# Side-chain recognition between a nanobody and Q9LMT1

The target is the protein with UniProt accession Q9LMT1: MLEKESDLTAMEKPNNKHAADSFSSEDLVSPVKKAKKSEEVSGGGEAVAAVGNREAEEDKPSFVSEEKKEFLVEADVAEDKGARHTMEDVWVVLPDASLDFPGTLRCAHFAIYDGHGGRLAAEFAKKHLHLNVLSAGLPRELLDVKVAKKAILEGFRKTDELLLQKSVSGGWQDGATAVCVWILDQKVFVANIGDAKAVLARSSTTNELGNHTEAGNPLKAIVLTREHKAIYPQERSRIQKSGGVISSNGRLQGRLEVSRAFGDRHFKKFGVSATPDIHAFELTERENFMILGCDGLWEVFGPSDAVGFVQKLLKEGLHVSTVSRRLVKEAVKERRCKDNCTAIVIVFKRV

The starting binder is a nanobody of 125 residues: QVQLVESGGGLVQAGGSLRLSCAASGSISSSYAMGWYRQAPGKQRELVAAIYSRGSTRYADSVKGRFTISRGNAKNTVYLQMNSLSVEDTAVYYCAAEVMTEKEETTFYMTEYHWGQGTQVTVSS

Structure prediction before any mutation:
């Protein structure tokens, strides 16, 4: 629907005409992230379990228009096998993801790996990807978007390289898709391979005019990831140049529907890639929460439907742990999702 | 401009059947979900059936076993086969679609719902 739809797109220019990767354009210079920070009582990304308080930024005379507000990240995951006998989804929830790489930038990491052909590739990615991204130079002191994207890209490459070596020696044929988030300071990076999806819930500007029977101010759903399937043009071209055959059912060699994944060692020679799409955006008051989900979740929820479901529960005051559990329960019990279903809900709270 | 056009409504006796169809016109390349809602007089609009991009379907409890949603050969068309109709199925039936609207130079894909004008289904006893 294009007539959209002019209304929709450019709306993201709150003042910062947000450019390509962000709806806030003032991401550039926010010098006081935590300068005052004293402390963080346990730090920014401490969505520790349920509650993390972070010190409000010190009160400066607000003569300047570039006040940068601090935020808390609260997140939790839920999972269910659905009707399958095994669970091949694997997840990571790290509100403080510094590990052995300390630094002054907040670092949080969340991921879902949707395994296929077994969970060995997904478990390998859980164990190694974030560490490989840190080791490849994910910024820990001074944020640099290009350096962060490069570290993420190298982390995916290295993780797949090591997994393929392990797969040869261990006889593994497993693969896994991934949807991953890193939050550095106030910048969010989303990376994906395959068909798991990340969706952002964002409030509208004053230009919002939509008016179907909604109650209150519904958040807009923004899909942050592109699916990678063998039939899509860029993916198909790479596969065909590598000698792969895409059958009439849309699967590479008649078997693999996704065109990017960790592992799947027998398909790498036919152009299956672990190279992620990577996007970044700045958090502002408009970004309310994100939902990461494996393909099982999205089989029974459209993005706006999921955003509305989560928004309703958050407005009722429910904690993110309850929200994530209810989202997965709705998918499996009420909507009868038969596949493995995993969702991470990540809530951004300004203070 | 995208329009959803419903057809197939009308008057039918209890126990009978109707088939609704909904075609999207305009430049829609794909949709995340399409489906049918209904609104009886004095009631809120409620979901009847949905079909998602990978073919999974969802039904309201009140219509399970009687109604079937499917996609046509053109991916922007859906049908609702309604069997064993009762007076309680009388309502205006609306087609709805959640579509990806765009990804210009950004990497973001905005979504929005579109609604048809509705088609009346009346079940007489």
């Amino acid at each position: 629907m294009l007539e959209k739809e002019s209304d929709l797109t450019a709306m993201e220019k709150p003042n910062n005409k947000h450019a390509a990767d962000s709806f806030s354009s003032e991401d550039l210079v926010s010098p006081v992230k935590k300068a005052k920070k004293s402390e963080e009582v346990s730090g920014g990304g401490e969505a520790v379990a349920a509650v993390g308080n972070r010190e409000a930024e010190e009160d400066k005379p607000s003569f300047v228009s570039e006040e940068k507000k601090e935020f808390l990240v609260e997140a939790d995951v839920a999972e269910d096998k659905g009707a399958r006998h095994t669970m091949e989804d694997v997840w990571v929830v790290l509100p403080d993801a510094s590990l052995d790489f300390p630094g002054t930038l907040r670092c949080a990491h969340f991921a879902i790996y949707d395994g296929h052909g077994g969970r060995l590739a997904a478990e390998f990615a859980k164990k190694h990807l974030h560490l490989n991204v840190l080791s490849a130079g994910l910024p820990r002191e001074l944020l640099d978007v290009k350096v962060a994207k490069k570290a993420i890209l190298e982390g995916f490459r290295k993780t797949d390289e090591l997994l393929l070596q392990k797969s040869v020696s261990g006889g593994w044929q497993d693969g896994a898709t991934a949807v991953c988030v890193w939050i550095l300071d106030q910048k969010v990076f989303v990376a994906n391979i395959g068909d798991a999806k990340a969706v952002l819930a964002r409030s509208s500007t004053t230009n919002e005019l939509g008016n179907h029977t909604e109650a209150g101010n519904p958040l807009k759903a923004i899909v942050l990831t592109r699916e990678h399937k063998a039939i899509y043009p860029q993916e198909r071209s790479r596969i065909q140049k590598s000698g792969g055959v895409i059958s009439s059912n849309g699967r590479l060699q008649g078997r693999l529907e996704v065109s990017r994944a960790f592992g799947d060692r027998h398909f790498k020679k036919f152009g299956v890639s672990a190279t992620p799409d990577i996007h970044a955006f700045e958090l502002t008051e408009r970004e309310n929460f994100m939902i990461l989900g494996c393909d099982g979740l999205w089989e029974v929820f459209g993005p706006s439907d999921a955003v509305g479901f989560v928004q309703k529960l958050l407005k009722e005051g429910l904690h993110v742990s309850t929200v994530s559990r209810r989202l997965v329960k709705e998918a499996v019990k009420e909507r009868r999702c038969k596949d493995n279903c995993t969702a991470i809900v990540i809530v951004f709270k300004r203070v | 401009q995208v329009q959803l056009v419903e057809s197939g409504g009308g008057l039918v006796q209890a126990g009978g059947s109707l088939r609704l169809s909904c075609a999207a016109s305009g430049s829609i390349s794909s949709s995340y979900a399409m489906g049918w809602y209904r609104q009886a007089p004095g009631k809120q609009r409620e979901l009847v059936a949905a079909i998602y991009s990978r073919g999974s379907t969802r039904y309201a409890d009140s219509v399970k076993g009687r109604f079937t949603i499917s996609r046509g050969n053109a991916k922007n068309t859906v049908y609702l086969q309604m069997n064993s109709l009762s007076v309680e199925d009388t309502a205006v039936y609306y087609c709805a679609a959640e579509v990806m609207t765009e990804k210009e130079e950004t990497t973001f894909y905005m979504t929005e719902y579109h609604w048809g004008q509705g088609t009346q289904v009346t079940v007489s006893s």

Residues are numbered sequentially along each chain, not by an antibody convention. All structures and binding outcomes described here come from computational prediction, not from measurement.

The site combines a strand, target Ala221 to Val223, with a stretch of helix and loop from Asp295 to Asp305. The nanobody's third binding loop, CDR3, lies along the strand and reaches across to target Pro303 and Ser304, where CDR1 also touches. CDR2 meets target Val300, Phe301 and the acidic residues around them.

## Step 1: Y52F and Y109S

With Y52F in CDR2 and Y109S in CDR3, predicted affinity is lower than for the starting design. Binder Tyr52 originally rests against target Val300 and Phe301. Binder Tyr109 lies against target Thr225 and Arg226 and pairs its backbone with that of Val223.

The edits remove a hydroxyl at one position and an aromatic ring at the other. The variant cannot be placed reliably on the target, so neither edit can be singled out. Both are dropped.

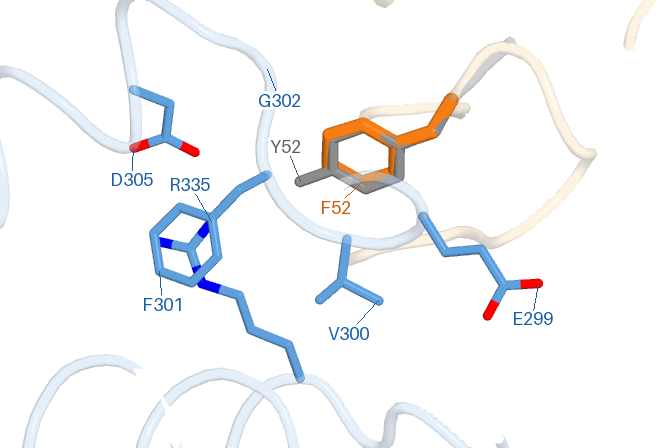
Y52F beside target Glu299 to Gly302, Asp305 and Arg335, with the old side chain gray, the new one orange and target residues blue. In every panel, a dashed line is a polar contact in that particular model; the text goes by what most predictions agree on, which may be fewer bonds.

## Step 2: Y32V and E98T

Combining Y32V in CDR1 with E98T in CDR3 gives a poorer predicted binder. In the starting design, binder Tyr32 leans on target Pro303, while binder Glu98 hydrogen-bonds to the backbone and side chain of target Ser304.

The shorter, branched replacements may fail to reach these partners, although there is no dependable structure of the variant complex to confirm it. The starting design remains the best so far.

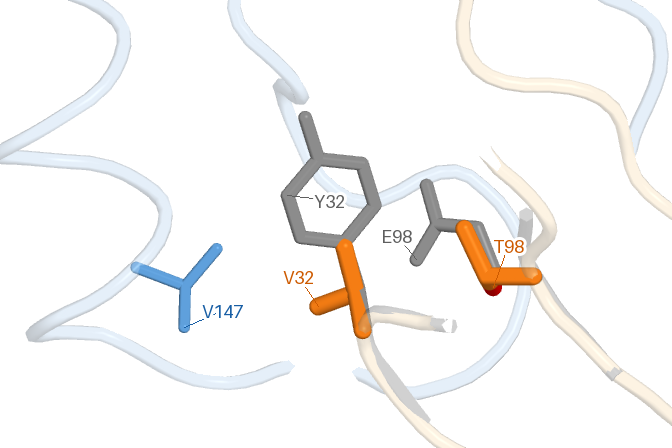
Y32V and E98T, with the old binder laid onto the new pose and target Val147 drawn.

## Step 3: T101Y and M110Y

Computed binding goes up when CDR3 receives T101Y and M110Y. Binder position 101 has no lasting contact with the target before or after. Binder Met110 sits against target Ile222, whereas Tyr110 only grazes Ala221 and Ile222. The binder shifts, and its Thr111 loses a hydrogen bond to the backbone of target Ala221.

These contacts do not explain the gain, which belongs to the edits jointly. Both tyrosines are carried forward.

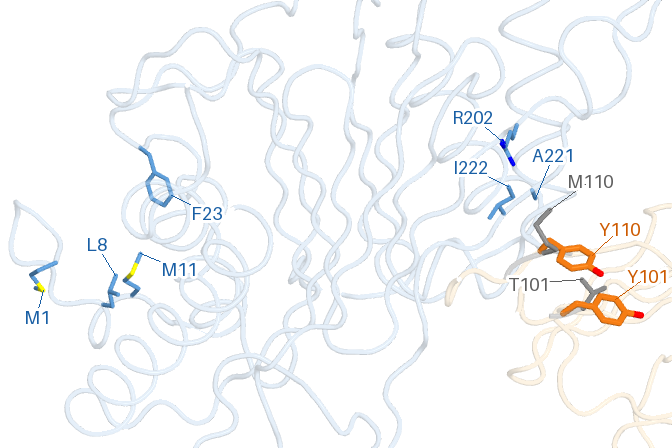
T101Y and M110Y, with target residues including Phe23, Arg202, Ala221 and Ile222.

## Step 4: Y110I

Y110I is expected to reduce affinity relative to the best design so far. The tyrosine's light touch on target Ala221 and Ile222 gives way to isoleucine contact with Lys220. As the binder moves, its Thr107 stops resting on target His279, its Leu47 meets target Glu26, and its Arg58 bonds to target Ser24 and Glu26.

A flat aromatic ring may suit this strand better than a branched aliphatic group, though the movement makes the cause uncertain. Tyr110 stays.

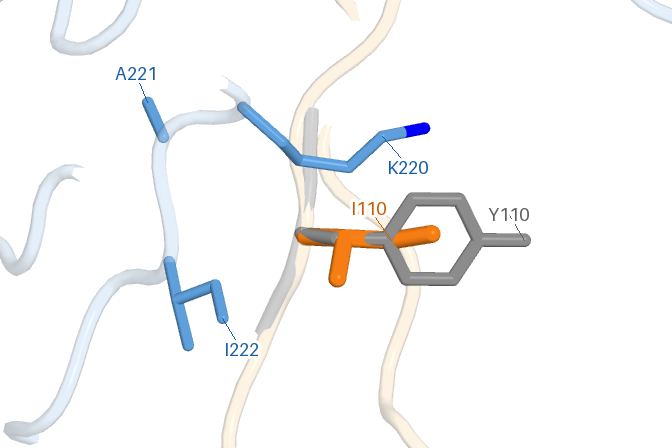
Y110I near target Lys220, Ala221 and Ile222, with the old binder laid onto the new pose.

## Step 5: M100D

M100D leaves predicted affinity about the same. Met100, in the binder's CDR3, has no steady partner. Asp100 appears in a different binding pose against the target's N-terminal segment, forming salt bridges with Lys4 and Lys13 and hydrogen bonds with Glu5 and Ser6, while lying near the like-charged Asp7.

The new contacts bring no net benefit, perhaps because engaging a possibly flexible chain end costs as much as it returns. The edit is not kept.

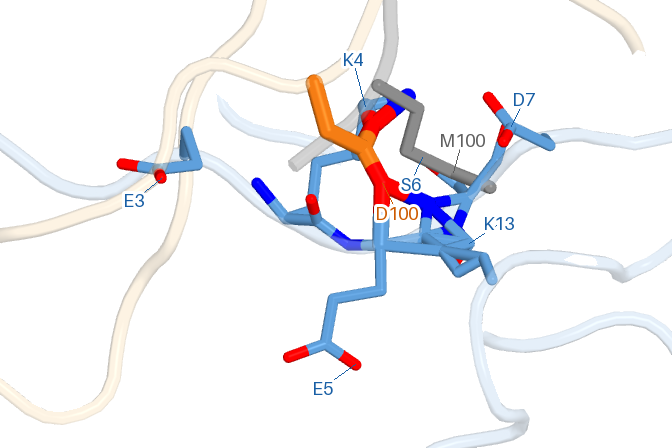
M100D with target Glu3 to Asp7 and Lys13, the old binder being laid onto the new pose.

## Step 6: T111N

Computed binding is essentially unchanged by T111N. Binder Thr111, in CDR3, touches target Pro303 and hydrogen-bonds to Ser304. In a different pose, Asn111 instead bonds to the backbone of target Ala221 and Val223 and lies against Val223, while its own backbone bonds to target Ser25.

An amide is well suited to an exposed strand edge, but here it seems only to exchange one set of polar contacts for another. Thr111 is retained.

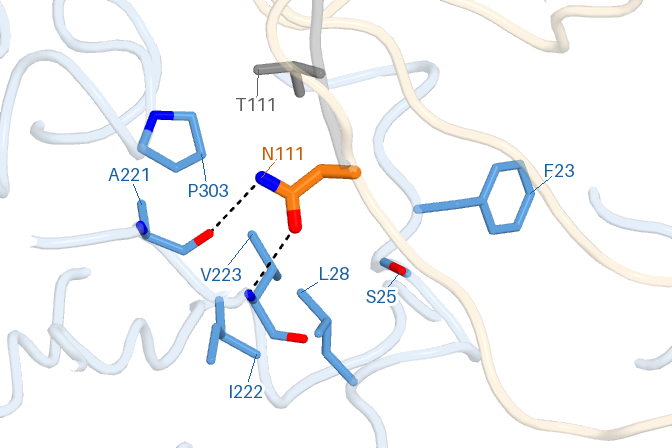
T111N among target residues including Ser25, Ala221, Val223 and Pro303.

## Step 7: M100E

M100E brings a slight predicted gain. Like methionine, glutamate finds no steady partner on the target in this complex. The pose shifts so that binder Tyr110 settles against target Ile222, while binder Thr107 no longer rests on target His279.

The small benefit may be indirect, and the contacts do not show why glutamate helps where aspartate does not. Glu100 joins the best design so far.

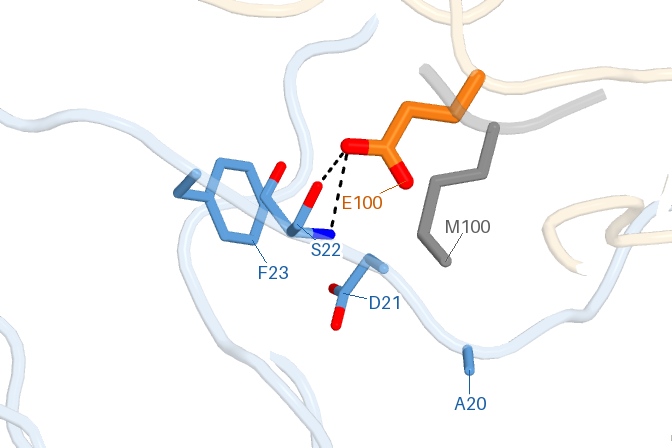
M100E with target Ala20 to Phe23, the old binder being laid onto the new pose.

## Step 8: R54K

With R54K in CDR2, predicted affinity holds roughly level. Binder Arg54 forms salt bridges with target Asp195, Glu227 and Asp295, close to the positive Lys229. Lysine keeps the bridges to Asp195 and Asp295, remains near Lys229 and touches Glu299.

The accompanying shift brings binder Tyr52, Lys103 and Glu104 into contact with target Arg335, Glu40 and Lys34, respectively. Either cation appears acceptable beside this mostly acidic patch. The best design so far keeps Arg54.

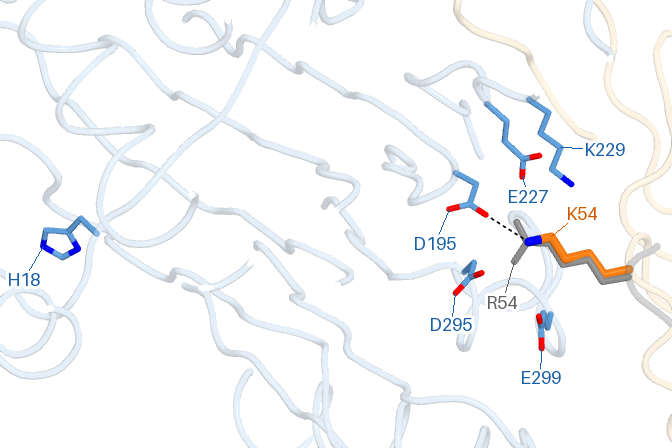
R54K among target Asp195, Glu227, Lys229, Asp295 and Glu299.

## Step 9: Y52H and R54N

The CDR2 edits Y52H and R54N together produce a predicted loss. Binder Tyr52 covers target Glu299, Val300 and Phe301 and hydrogen-bonds to the Val300 backbone. In the variant's different pose, His52 keeps that bond but touches only Val300. Binder Asn54 rests against target Glu299, without any of the arginine's salt bridges.

The smaller ring and the missing charge are both plausible causes, and their effects cannot be separated. Neither edit is carried forward.

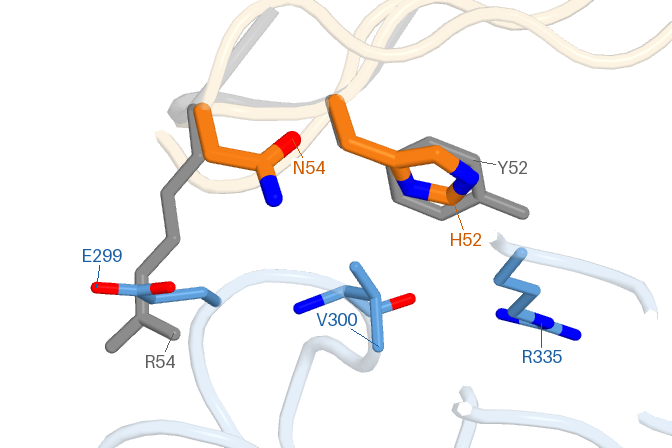
Y52H and R54N near target Glu299, Val300 and Arg335, with the old binder laid onto the new pose.

## Step 10: S53Y and E100Y

S53Y and E100Y yield a comparable predicted binder. Ser53, in the binder's CDR2, only brushes target Ala19, whereas the longer Tyr53 hydrogen-bonds to target Tyr232. Binder position 100 lacks a steady contact as either glutamate or tyrosine.

After a shift, binder Tyr32 and Tyr37 touch target Lys197 and Lys13, respectively, and binder Arg45 pairs with target Glu3. The edits may each be neutral, or they may offset one another. Both are set aside.

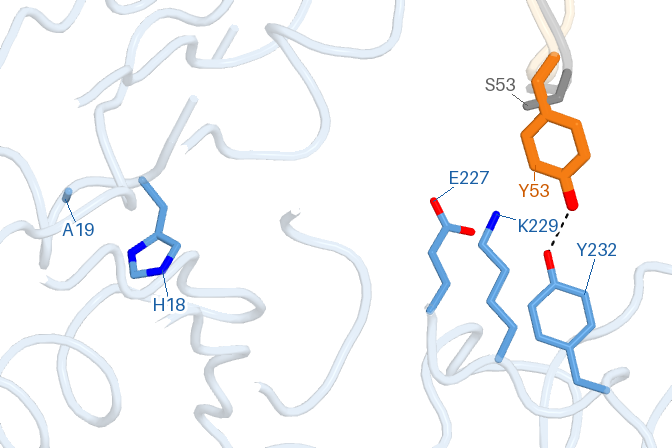
S53Y with target His18, Ala19, Glu227, Lys229 and Tyr232.

## Step 11: R54K and K103D

When R54K is paired with K103D, predicted affinity is far higher. Binder Lys103, in CDR3, has no steady partner, but Asp103 forms a salt bridge with target Lys220. As the pose shifts, binder Glu100 pairs with target Arg226, binder Glu105 pairs with target Arg202, and binder Ser56 hydrogen-bonds to the backbone of target Glu299. Binder Lys54 loses the arginine's bridges to target Asp195, Glu227 and Asp295 and stays near Lys229.

Because R54K alone is neutral on the same design in step 8, the gain points to K103D, by itself or in concert with Lys54. Reversing this charge probably lets CDR3 settle against the target's basic residues. Both edits are carried forward.

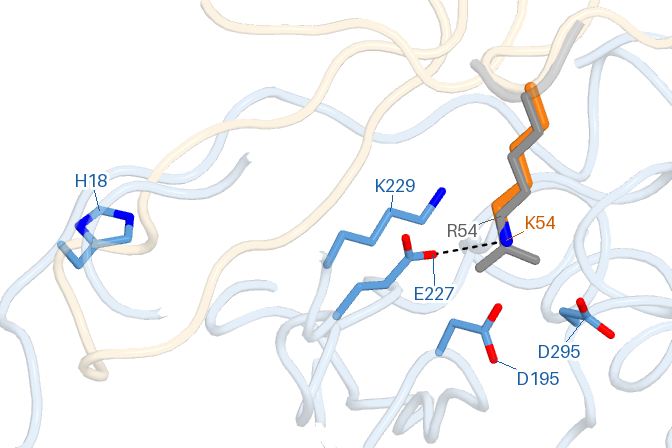
R54K with target His18, Asp195, Glu227, Lys229 and Asp295.

## Step 12: Y101D and E104Q

Y101D and E104Q, both in CDR3, make little difference to computed binding. Binder Tyr101 grazes target Lys17, while Asp101 has no lasting contact. Binder Glu104 also lacks a partner, and Gln104 just reaches target Leu28.

Elsewhere, binder Phe108 gains contact with target Val29, but binder Ser56 loses its bond to target Glu299 and binder Tyr109 comes away from target Arg226. The edited positions seem peripheral, which would account for their tolerance. The edits are not kept.

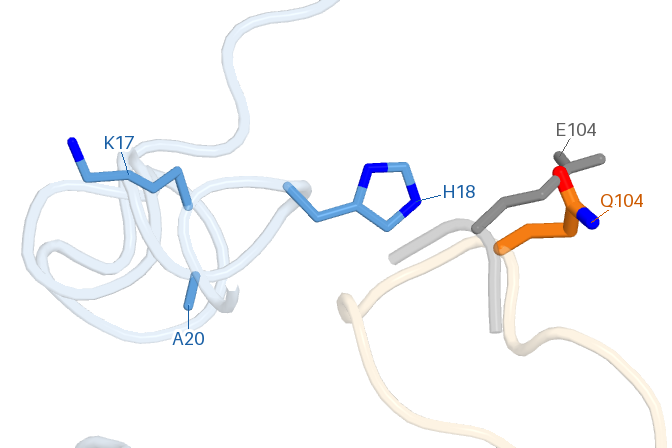
E104Q with target Lys17, His18 and Ala20.

## Step 13: G35F and A97F

G35F in CDR1 and A97F in CDR3 are expected to leave affinity much as it is. Neither binder position contacts the target steadily, before or after. With a shift in pose, binder Lys54 touches target Lys4, binder Lys75 pairs with target Asp7, and binder Glu98 loses contact with target Pro303.

The added bulk apparently offers the target no new surface to recognize. The best design so far is unchanged.

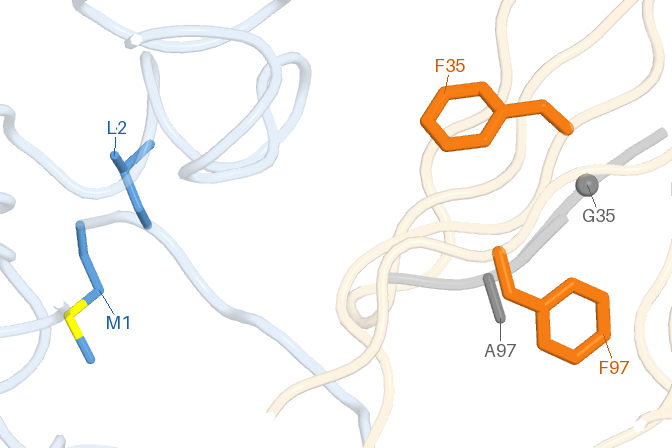
G35F and A97F with target Met1 and Leu2.

## Step 14: E100K

Computed binding goes down with E100K. Binder Glu100 forms a salt bridge with target Arg226, whereas Lys100 has no steady contact and the binder adopts a different pose.

The likely cause is the lost bridge, together with a positive charge facing a basic surface. Replacing Glu100 carries no evident cost in step 10, but that design lacks the bridge, and the replacement there is uncharged and accompanied by another edit. Glu100 stays.

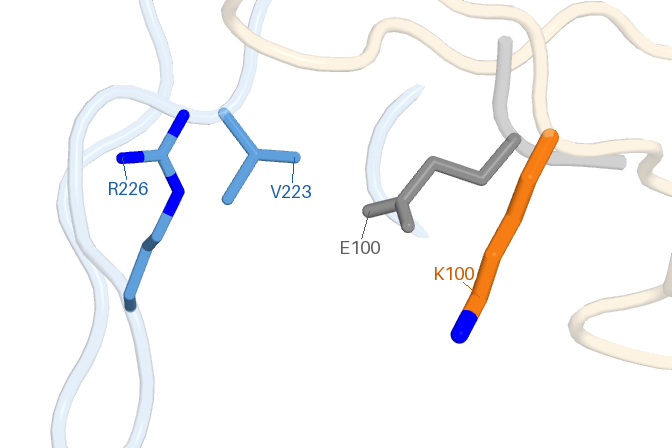
E100K with target Val223 and Arg226.

## The resulting design

The best design overall comes from step 11: QVQLVESGGGLVQAGGSLRLSCAASGSISSSYAMGWYRQAPGKQRELVAAIYSKGSTRYADSVKGRFTISRGNAKNTVYLQMNSLSVEDTAVYYCAAEVEYEDEETTFYYTEYHWGQGTQVTVSS

It carries R54K, M100E, T101Y, K103D and M110Y. Its predicted affinity is far higher than that of the starting design, and its interface is modelled with confidence.

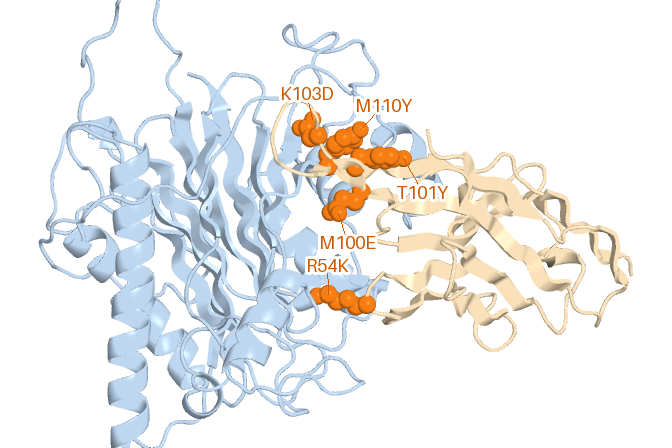
The whole final complex, with the target pale blue, the binder pale orange and the side chains that differ from the start as orange spheres.

## What this target wants from a binder

The predictions favor an acidic CDR3, with binder Glu100 facing target Arg226, Asp103 facing Lys220, and Glu105 facing Arg202 and Arg286. Placement seems to matter, since moving a negative charge from binder position 104 to 101 changes little.

Along the target segment from Lys220 to Arg226, the favored design presents aromatic Phe108, Tyr109 and Tyr110, and pairs its backbone with the strand at binder positions 109 and 111. Binder Glu98 and Thr111 supply hydrogen bonds to target Ser304, while binder Tyr32 covers target Pro303 and binder Tyr52 covers target Glu299 to Phe301. Binder position 54 accepts arginine or lysine.

The predictions argue against lysine at binder positions 100 and 103, and against isoleucine in place of Tyr110. They also disfavor smaller side chains at 32, 52, 98 and 109 and asparagine at 54, although that evidence comes only from paired edits. Extra contacts with the target's N-terminal region bring no predicted gain.